# Edits to a minibinder against NSE2

The target was the E3 SUMO-protein ligase NSE2 from Acipenseroidei.

Target sequence: MSGMVVSFSAVNSSLSSLKMCQTYISTGMEIVTNVALDLTETEGDLDDVNTLEQMMLEYAAIDREVNHFIQAVEQVTNQIRHEDPEKISELKALVQEKFTGLQNTAQDSDLRRNEKYIQFKENLQEARKQGGLQPPEGNEKENENEMDDDIAVTQSQRNTICPITQLEMVSPMKNKKCNHSYDEQAILGLIKSRHNQRKKARCPVVGCDNADIKQSDLVPDTTLKRVIEGRKKQGSSRLTM

Starting binder sequence: MSKEEIELKILKKLKELIEFLKEEYKEGLDKGDLSKILRKTIKEFKPIIRALMFIYFFGPDFDKDDDDFFD

Predicted complex (target, then binder):
């Protein structure tokens, strides 16, 4: 044996680069989602939305391939480190064999479990519901829903109003744990203020049980942001001719 | 060109592609044109990412003593 030692730090650095590629994939999927939402709001061609859904699946397939490669590298390097350090000369072959095995077990249904794909489908469904193009949902509540028009309008305005500032949100953020939304600057300021006091930040919505909001729990509320932007576009379009 | 330099160029290219998409969406480009650009971008992502994986599979094993062997 030549005394060669594989530097696992170099392997880990290379894996970090692949994980960065996954953030680019994720951003691309977010842009596809935003375009699909734009088309849905303007009643664009449904064939275009279907094409964008296929693009989401293509991005998910690339992401899965990267995940399988990362997994193959991690499993093989862990095995070599703990069991068979003499097999380091076979690192490439073992990684390729493991990667090929992972790829061969892949099913198309796995792509539909991708988090960004699920968000895409959920955001589209929510946008169609909020856009007033909801299909009738059983008809037993039709008259009561129309008699509740003032309530529905008020609820829509309250859904866009930050519970912290009592103003319409500029950058709505949704808490994944309790599904309440807040303006980004307001909630980040609240969290920072409470943490400076060495206290937990409680959800500011009355009656919410979430007593510990973390910045990692917050994601952009794309559907609510688009509702807010849609109100601005309607006012602007009337004035701009 | 070293493995690290090739890796940095690959990452820079991917970043430039995604920043281009972000700017074109922000500019309000026609949604049909954006869809075509999105399709083109995914076509470029695939081979670029696979090239990055190839560097780890088929690139030189600079962590081995091959250079010492020639010394």
């Amino acid at each position: 044996m030549s005394g060669m030692v594989v530097s696992f730090s170099a392997v880990n650095s290379s894996l970090s680069s692949l994980k960065m590629c996954q953030t680019y994939i994720s951003t691309g999927m977010e842009i596809v989602t935003n375009v699909a939402l734009d088309l849905t709001e303007t009643e664009g061609d449904l064939d275009d939305v279907n094409t964008l859904e296929q693009m989401m699946l293509e991005y998910a397939a690339i992401d899965r391939e990267v995940n399988h490669f990362i997994q193959a590298v991690e499993q093989v390097t862990n095995q070599i480190r703990h069991e068979d350090p003499e097999k380091i000369s076979e690192l490439k072959a073992l990684v390729q064999e493991k990667f090929t095995g992972l790829q061969n077990t892949a099913q198309d249904s796995d792509l539909r479990r991708n988090e960004k794909y699920i968000q895409f489908k959920e955001n589209l469904q929510e946008a169609r519901k909020q856009g007033g193009l909801q299909p009738p949902e059983g008809n037993e509540k039709e008259n009561e829903n129309e008699m509740d028009d003032d309530i529905a309008v008020t609820q829509s305005q309250r859904n866009t109003i930050c519970p912290i500032t009592q103003l319409e949100m500029v950058s709505p953020m949704k808490n994944k744990k309790c599904n309440h939304s807040y303006d980004e600057q307001a909630i980040l300021g609240l969290i920072k203020s409470r943490h400076n006091q060495r206290k937990k930040a409680r959800c500011p919505v009355v009656g919410c049980d979430n007593a510990d909001i973390k910045q990692s729990d917050l994601v952009p509320d794309t559907t609510l942001k688009r509702v807010i932007e849609g109100r601005k576009k309607q006012g602007s379009s009337r004035l701009t001719m | 060109m070293s493995k690290e330099e090739i890796e940095l160029k690959i990452l820079k290219k991917l970043k430039e592609l995604i920043e281009f998409l972000k700017e074109e969406y922000k500019e309000g480009l026609d949604k049909g044109d954006l869809s075509k650009i999105l399709r083109k971008t995914i076509k470029e992502f695939k081979p670029i990412i696979r090239a990055l994986m190839f560097i780890y599979f088929f690139g030189p094993d600079f962590d081995k003593d091959d250079d010492d062997f020639f010394d």

All structures and binding outcomes described here were computed, and none was measured.

## 1. Tyr25→His and Phe45→Tyr

Together, Tyr25→His and Phe45→Tyr seemed to hurt predicted binding severely. In the starting design, which remained the incumbent, binder Tyr25 on helix 1 lay against target Asn34, Val35 and Asp38 and hydrogen-bonded to target Asp38 and Arg226. Binder Phe45 on helix 2 met target Tyr24, Ile25 and Tyr59. The variant could not be placed reliably, leaving its contacts unknown.

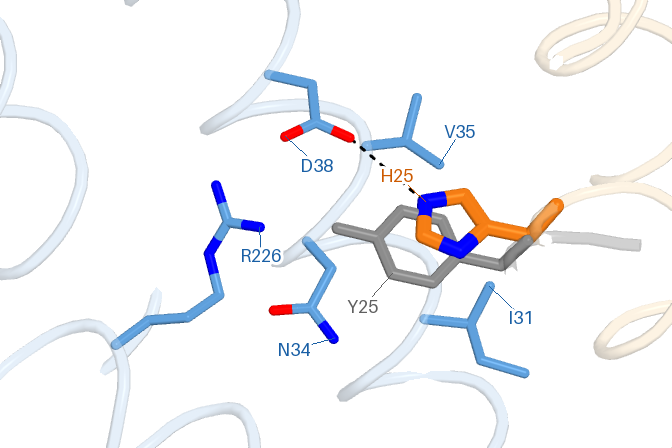
Tyr25→His near target Asn34, Val35, Asp38 and Arg226, with the old side chain gray, the new one orange and target residues blue. Here and below, any dashes link polar atoms that lie close in one sampled model; only those that persist from model to model count as bonds in the text.

## 2. Phe45→Tyr

For Phe45→Tyr alone, the predicted verdict was a greatly impaired binder, again with no dependable pose. One added hydroxyl was thus enough, possibly because it was crowded or poorly solvated among target Tyr24, Ile25 and Tyr59. The binder kept Phe45.

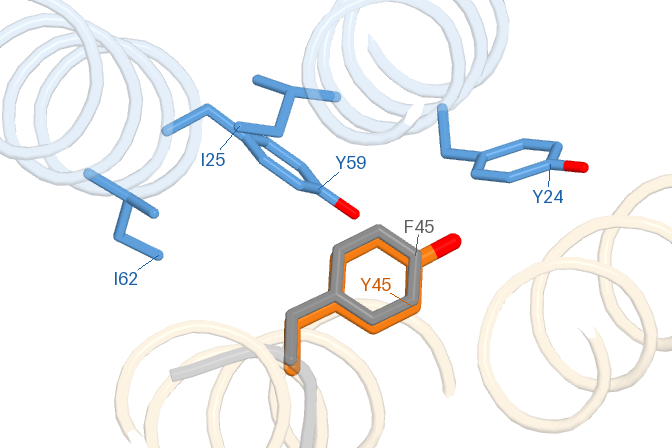
Phe45→Tyr beside target Tyr24, Ile25, Tyr59 and Ile62.

## 3. Met53→Leu

Looking at Met53→Leu on helix 2, the computed verdict was unfavorable, and the edit was dropped. Both side chains touched target Leu18, Glu65 and Phe69, but binder Lys22 lost target Thr27 and binder Leu38 lost target Ile31. Leucine's shape may have fitted less well, although the local contacts did not explain the decline.

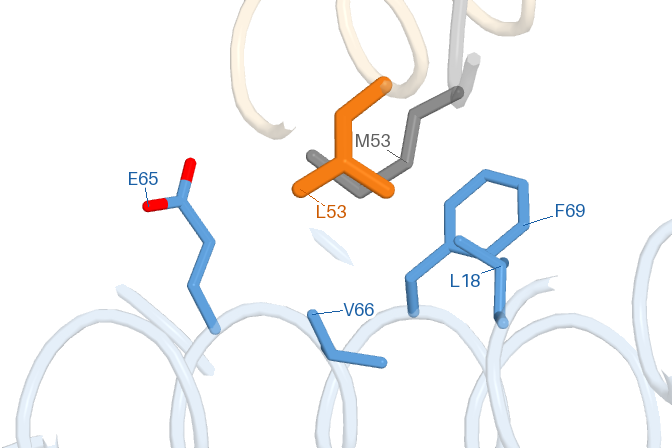
Met53→Leu beside target Leu18, Glu65, Val66 and Phe69.

## 4. Asp63→Thr and Asp65→Pro

In the Asp63→Thr and Asp65→Pro variant, the modelled interaction was essentially preserved. Neither helix 3 position held a lasting target contact before or after, which probably explained why removing these charges mattered little. The incumbent stood.

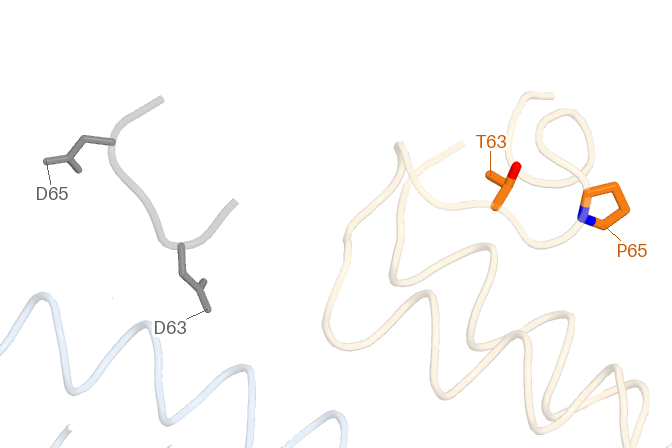
Asp63→Thr and Asp65→Pro, with the old binder laid onto the new pose and no target residue near enough to draw.

## 5. Ser35→Val

The Ser35→Val variant was predicted to bind far more strongly than the incumbent, and replaced it. On helix 2, serine had only grazed target Leu52 and Met55, whereas valine settled against target Asp48, Thr51 and Leu52. Its nonpolar branches plausibly covered a surface that the small, polar serine had left unfilled. Binder Leu38 also exchanged target Ile31 for Met55, and binder Lys22 lost target Thr27.

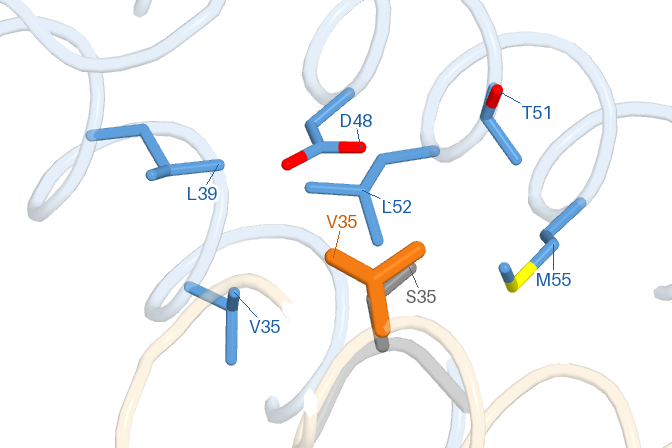
Ser35→Val beside target Asp48, Thr51, Leu52 and Met55.

## 6. Ile18→Arg and Lys31→His

The Ile18→Arg and Lys31→His edits appeared to hurt computed binding greatly and were discarded. On helix 1, arginine kept isoleucine's contacts with target Tyr24 and Thr27. On helix 2, histidine stayed against target Asp38 and Leu39 but lacked lysine's salt bridge to that aspartate. Binder Leu11, Lys15 and Phe45 lost target Met20, Tyr24 and Ile25, respectively. The missing charge pair, the bulky arginine or both could have been responsible.

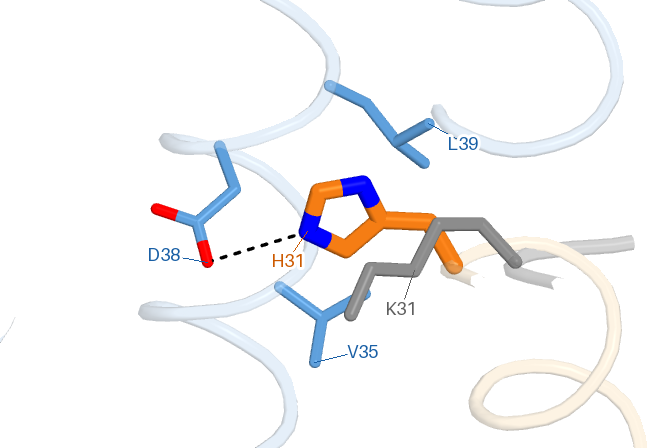
Lys31→His beside target Val35, Asp38 and Leu39.

## 7. Lys15→Val and Lys31→Tyr

For Lys15→Val with Lys31→Tyr, the prediction was an impaired binder, so neither edit was kept. Valine on helix 1 retained target Tyr24 and added Thr27. Tyrosine reached target Val35 and replaced the salt bridge to target Asp38 with a hydrogen bond. The pose shifted, with binder Leu11 leaving target Met20 and taking over target Cys21 and Tyr24 from binder Leu14. Helix 1 may have been seated less well, though neither edit was isolated.

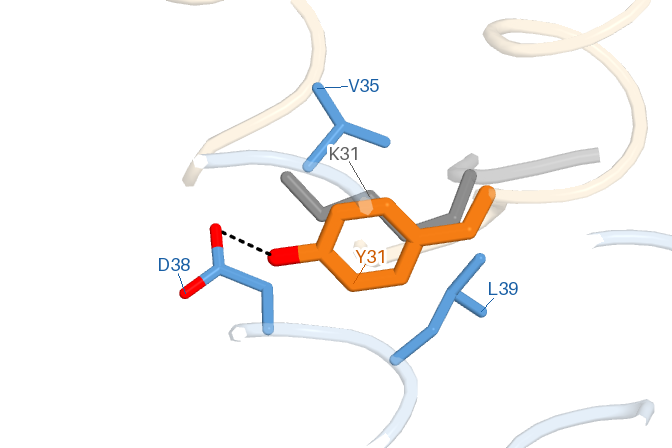
Lys31→Tyr beside target Val35, Asp38 and Leu39.

## 8. Leu11→Asp and Lys15→Ile

Looking at Leu11→Asp and Lys15→Ile on helix 1, the modelled verdict was unfavorable, and the incumbent stayed. Isoleucine maintained the contact with target Tyr24. Leucine had rested on target Met20, but aspartate merely brushed target Cys21 and Tyr24. Binder Phe45 and Leu52 lost target Ile25 and Ser17, respectively, while binder Tyr56 gained target Leu18. A carboxylate probably suited this largely nonpolar patch poorly, although isoleucine could have contributed.

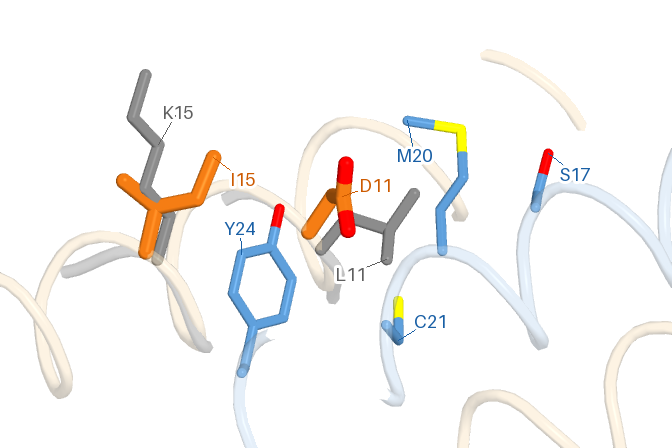
Leu11→Asp and Lys15→Ile near target Ser17, Met20, Cys21 and Tyr24.

## 9. Arg39→Gln

In the Arg39→Gln variant, the predicted interaction was roughly preserved. Glutamine on helix 2 kept arginine's contact with target Met55 and added Thr51, while contacts elsewhere with target Met20 and Ser17 lapsed. The positive charge seemed dispensable, but the edit was not adopted.

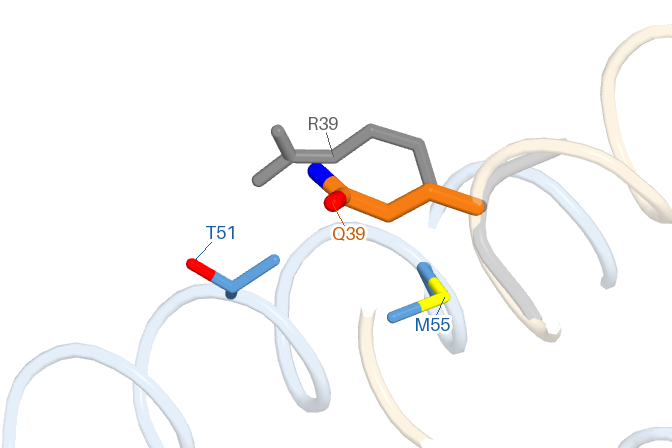
Arg39→Gln beside target Thr51 and Met55.

## 10. Lys15→Pro and Lys46→Arg

The Lys15→Pro and Lys46→Arg variant was expected to bind about as strongly as the incumbent, which was retained. Proline, despite its tendency to disturb helices, still touched target Tyr24. Arginine on helix 2 kept target Ile62 and formed a salt bridge with target Glu65. Any benefit may have been offset as binder Leu52 parted from target Ser17 and Leu18.

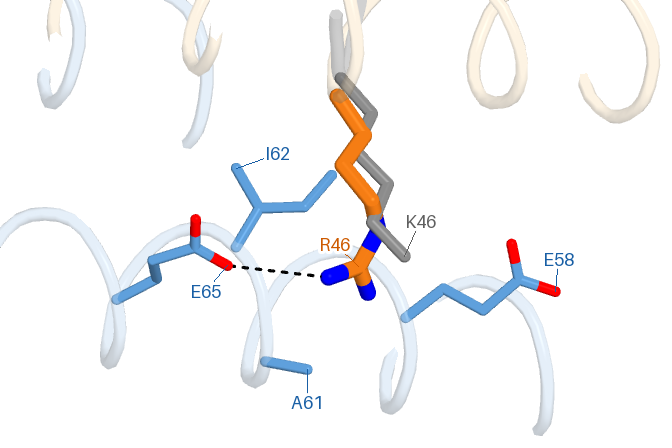
Lys46→Arg beside target Glu58, Ala61, Ile62 and Glu65.

## 11. Lys15→Tyr and Phe57→Met

The Lys15→Tyr and Phe57→Met edits seemed to do little to predicted binding and were not carried forward. Tyrosine, like lysine, lay against target Tyr24. On helix 2, methionine kept target Phe69 and Val95 but lost Val73, suggesting that a flexible hydrophobic chain could stand in for the ring.

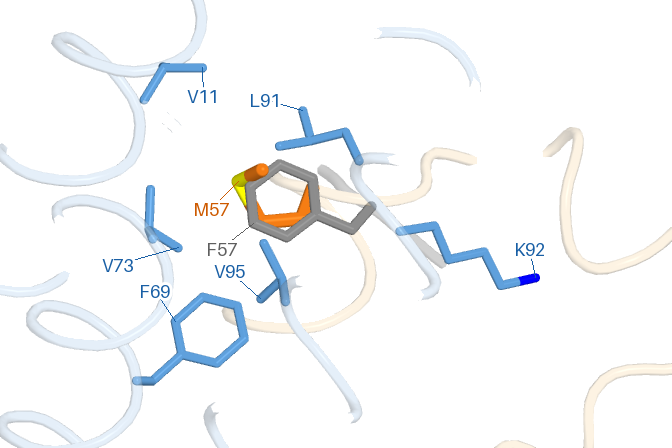
Phe57→Met near target Phe69, Val73 and Val95.

## 12. Ile18→Asn and Phe45→Met

For Ile18→Asn with Phe45→Met, the computed verdict was a roughly equivalent binder, leaving the incumbent in place. Asparagine retained target Tyr24 and Thr27. Methionine kept target Tyr24 but lost Ile25 and Tyr59, while binder Lys22 and Tyr25 gained target Thr27 and Ile31, respectively. In this pairing, binder position 45 apparently tolerated a pliable nonpolar chain far better than it had tolerated tyrosine.

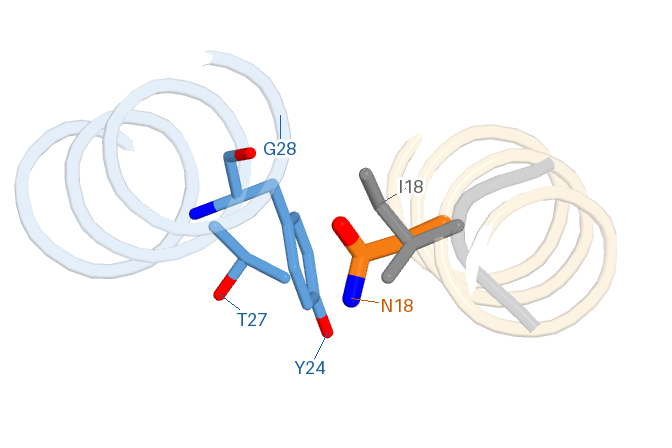
Ile18→Asn beside target Tyr24, Thr27 and Gly28.

## 13. Leu52→Val and Phe54→Ile

Looking at Leu52→Val and Phe54→Ile on helix 2, the predicted verdict was neutral, and neither was kept. Valine held target Leu18 and Cys21 but not Ser17, and isoleucine gave up phenylalanine's contact with target Phe69. Binder Phe57 also lost target Val73. New contacts may have compensated, as binder Ile49 reached target Cys21 and binder Tyr56 reached target Ala10 and Val11.

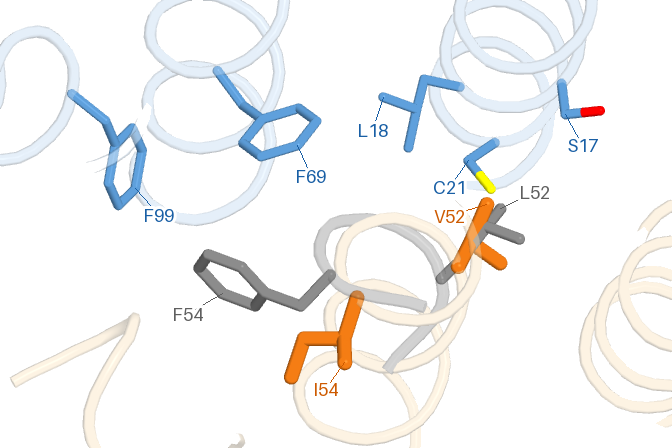
Leu52→Val and Phe54→Ile near target Ser17, Leu18, Cys21 and Phe69.

## 14. Leu38→Asn and Ile42→Val

In the Leu38→Asn and Ile42→Val variant, the modelled interaction was strengthened, and both helix 2 edits entered the incumbent. Asparagine kept target Val32 and Met55 but lost target Val35. Valine kept target Glu58 and Tyr59 and exchanged Ile62 for Met55. Binder Ile49 gained target Cys21, while binder Val35 lost target Thr51. Smaller side chains may have let the helix settle better, but neither edit could be credited alone.

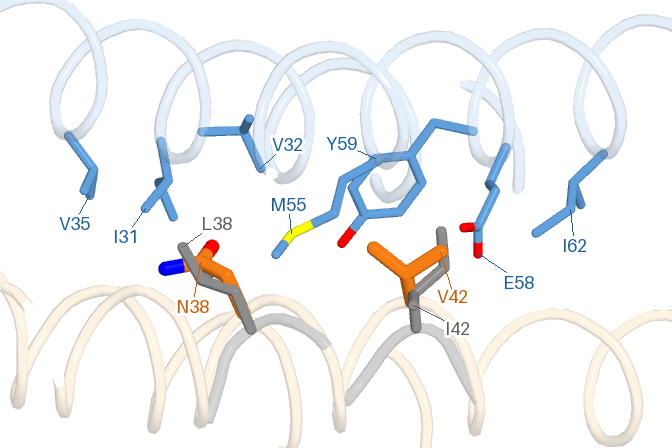
Leu38→Asn and Ile42→Val near target Val32, Val35, Met55, Glu58 and Tyr59.

## 15. Arg39→Gln and Met53→Phe

The Arg39→Gln and Met53→Phe variant was computed to bind about as strongly as the incumbent and was set aside. Glutamine preserved the contact with target Met55. Phenylalanine kept target Glu65 and Phe69 and added Leu18, Val66 and Phe99. The flat ring seemed to fit this hydrophobic patch, but the contacts did not explain why broader packing brought no gain.

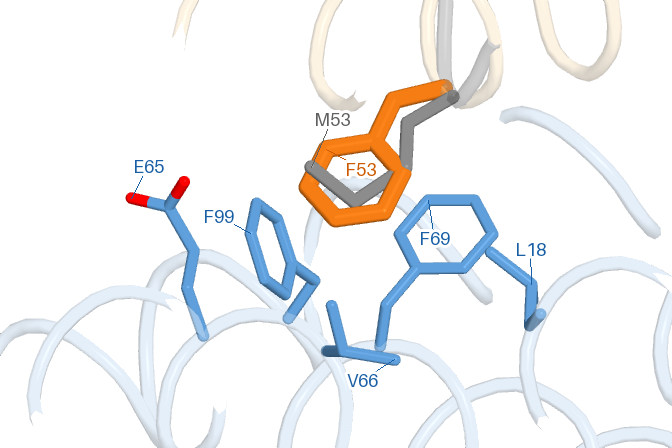
Met53→Phe among target Leu18, Glu65, Val66, Phe69 and Phe99.

## 16. Ile18→Asn and Met53→Phe

Combining Ile18→Asn with Met53→Phe seemed to do little to modelled binding, and the incumbent remained. Asparagine again held target Tyr24 and Thr27, and phenylalanine made the same wider contacts, while binder Ile49 lost target Ile62. With either partner edit, the ring appeared to be merely tolerated.

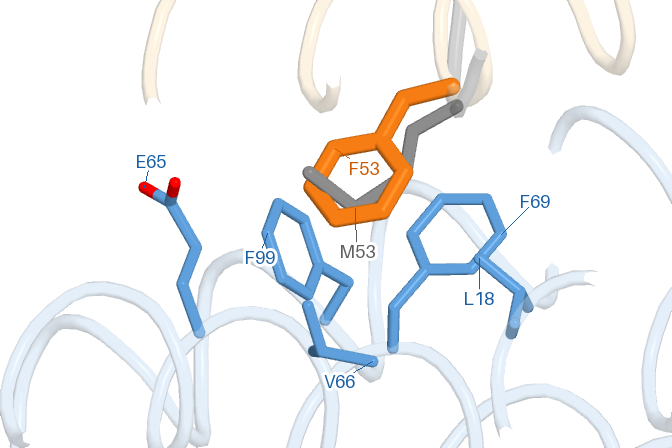
Met53→Phe in this variant, beside target Leu18, Glu65, Val66, Phe69 and Phe99.

## The final design and what the target favors

The best design carried Ser35→Val, Leu38→Asn and Ile42→Val. It had a confidently modelled interface and was predicted to bind far better than the starting design.

Final binder sequence: MSKEEIELKILKKLKELIEFLKEEYKEGLDKGDLVKINRKTVKEFKPIIRALMFIYFFGPDFDKDDDDFFD

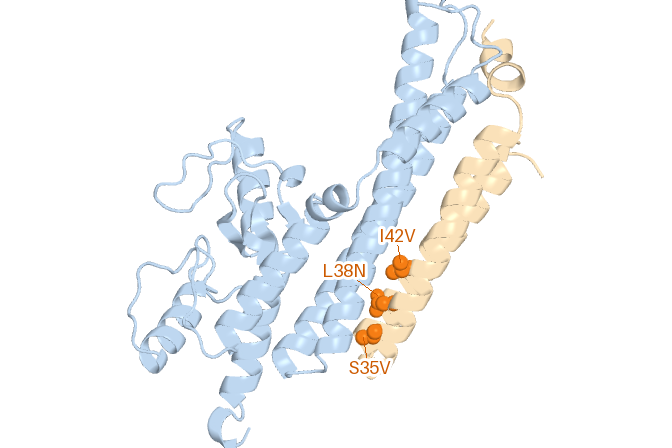
The final complex, with the target pale blue, the binder pale orange and the side chains that differ from the start as orange spheres.

The predictions favored a largely hydrophobic face built from two binder helices. On helix 1, Leu11, Leu14, Ile18 and Tyr25 followed the target from Ser17 to Asp38. On helix 2, Val35, Asn38 and Val42 gathered around target Leu52 and Met55. Binder Phe45 and Ile49 met target Ile25, and binder Met53, Tyr56 and Phe57 surrounded target Phe69.

The clearest predicted preference was for a compact nonpolar residue, valine, at binder position 35, followed by the smaller pair at 38 and 42. Position 45 accepted phenylalanine or, in a paired edit, methionine, and either residue served at 53 and 57. Positions 15, 39, 63 and 65 appeared permissive, and added contacts did not necessarily improve predicted binding.

The predictions disfavored tyrosine at binder position 45 strongly and leucine at 53 plainly. On the weaker evidence of paired edits, they also argued against aspartate at 11, arginine at 18, and histidine or tyrosine in place of Lys31. That lysine touched target Asp38 without a salt bridge in the final design, so its value may not have rested on charge pairing alone.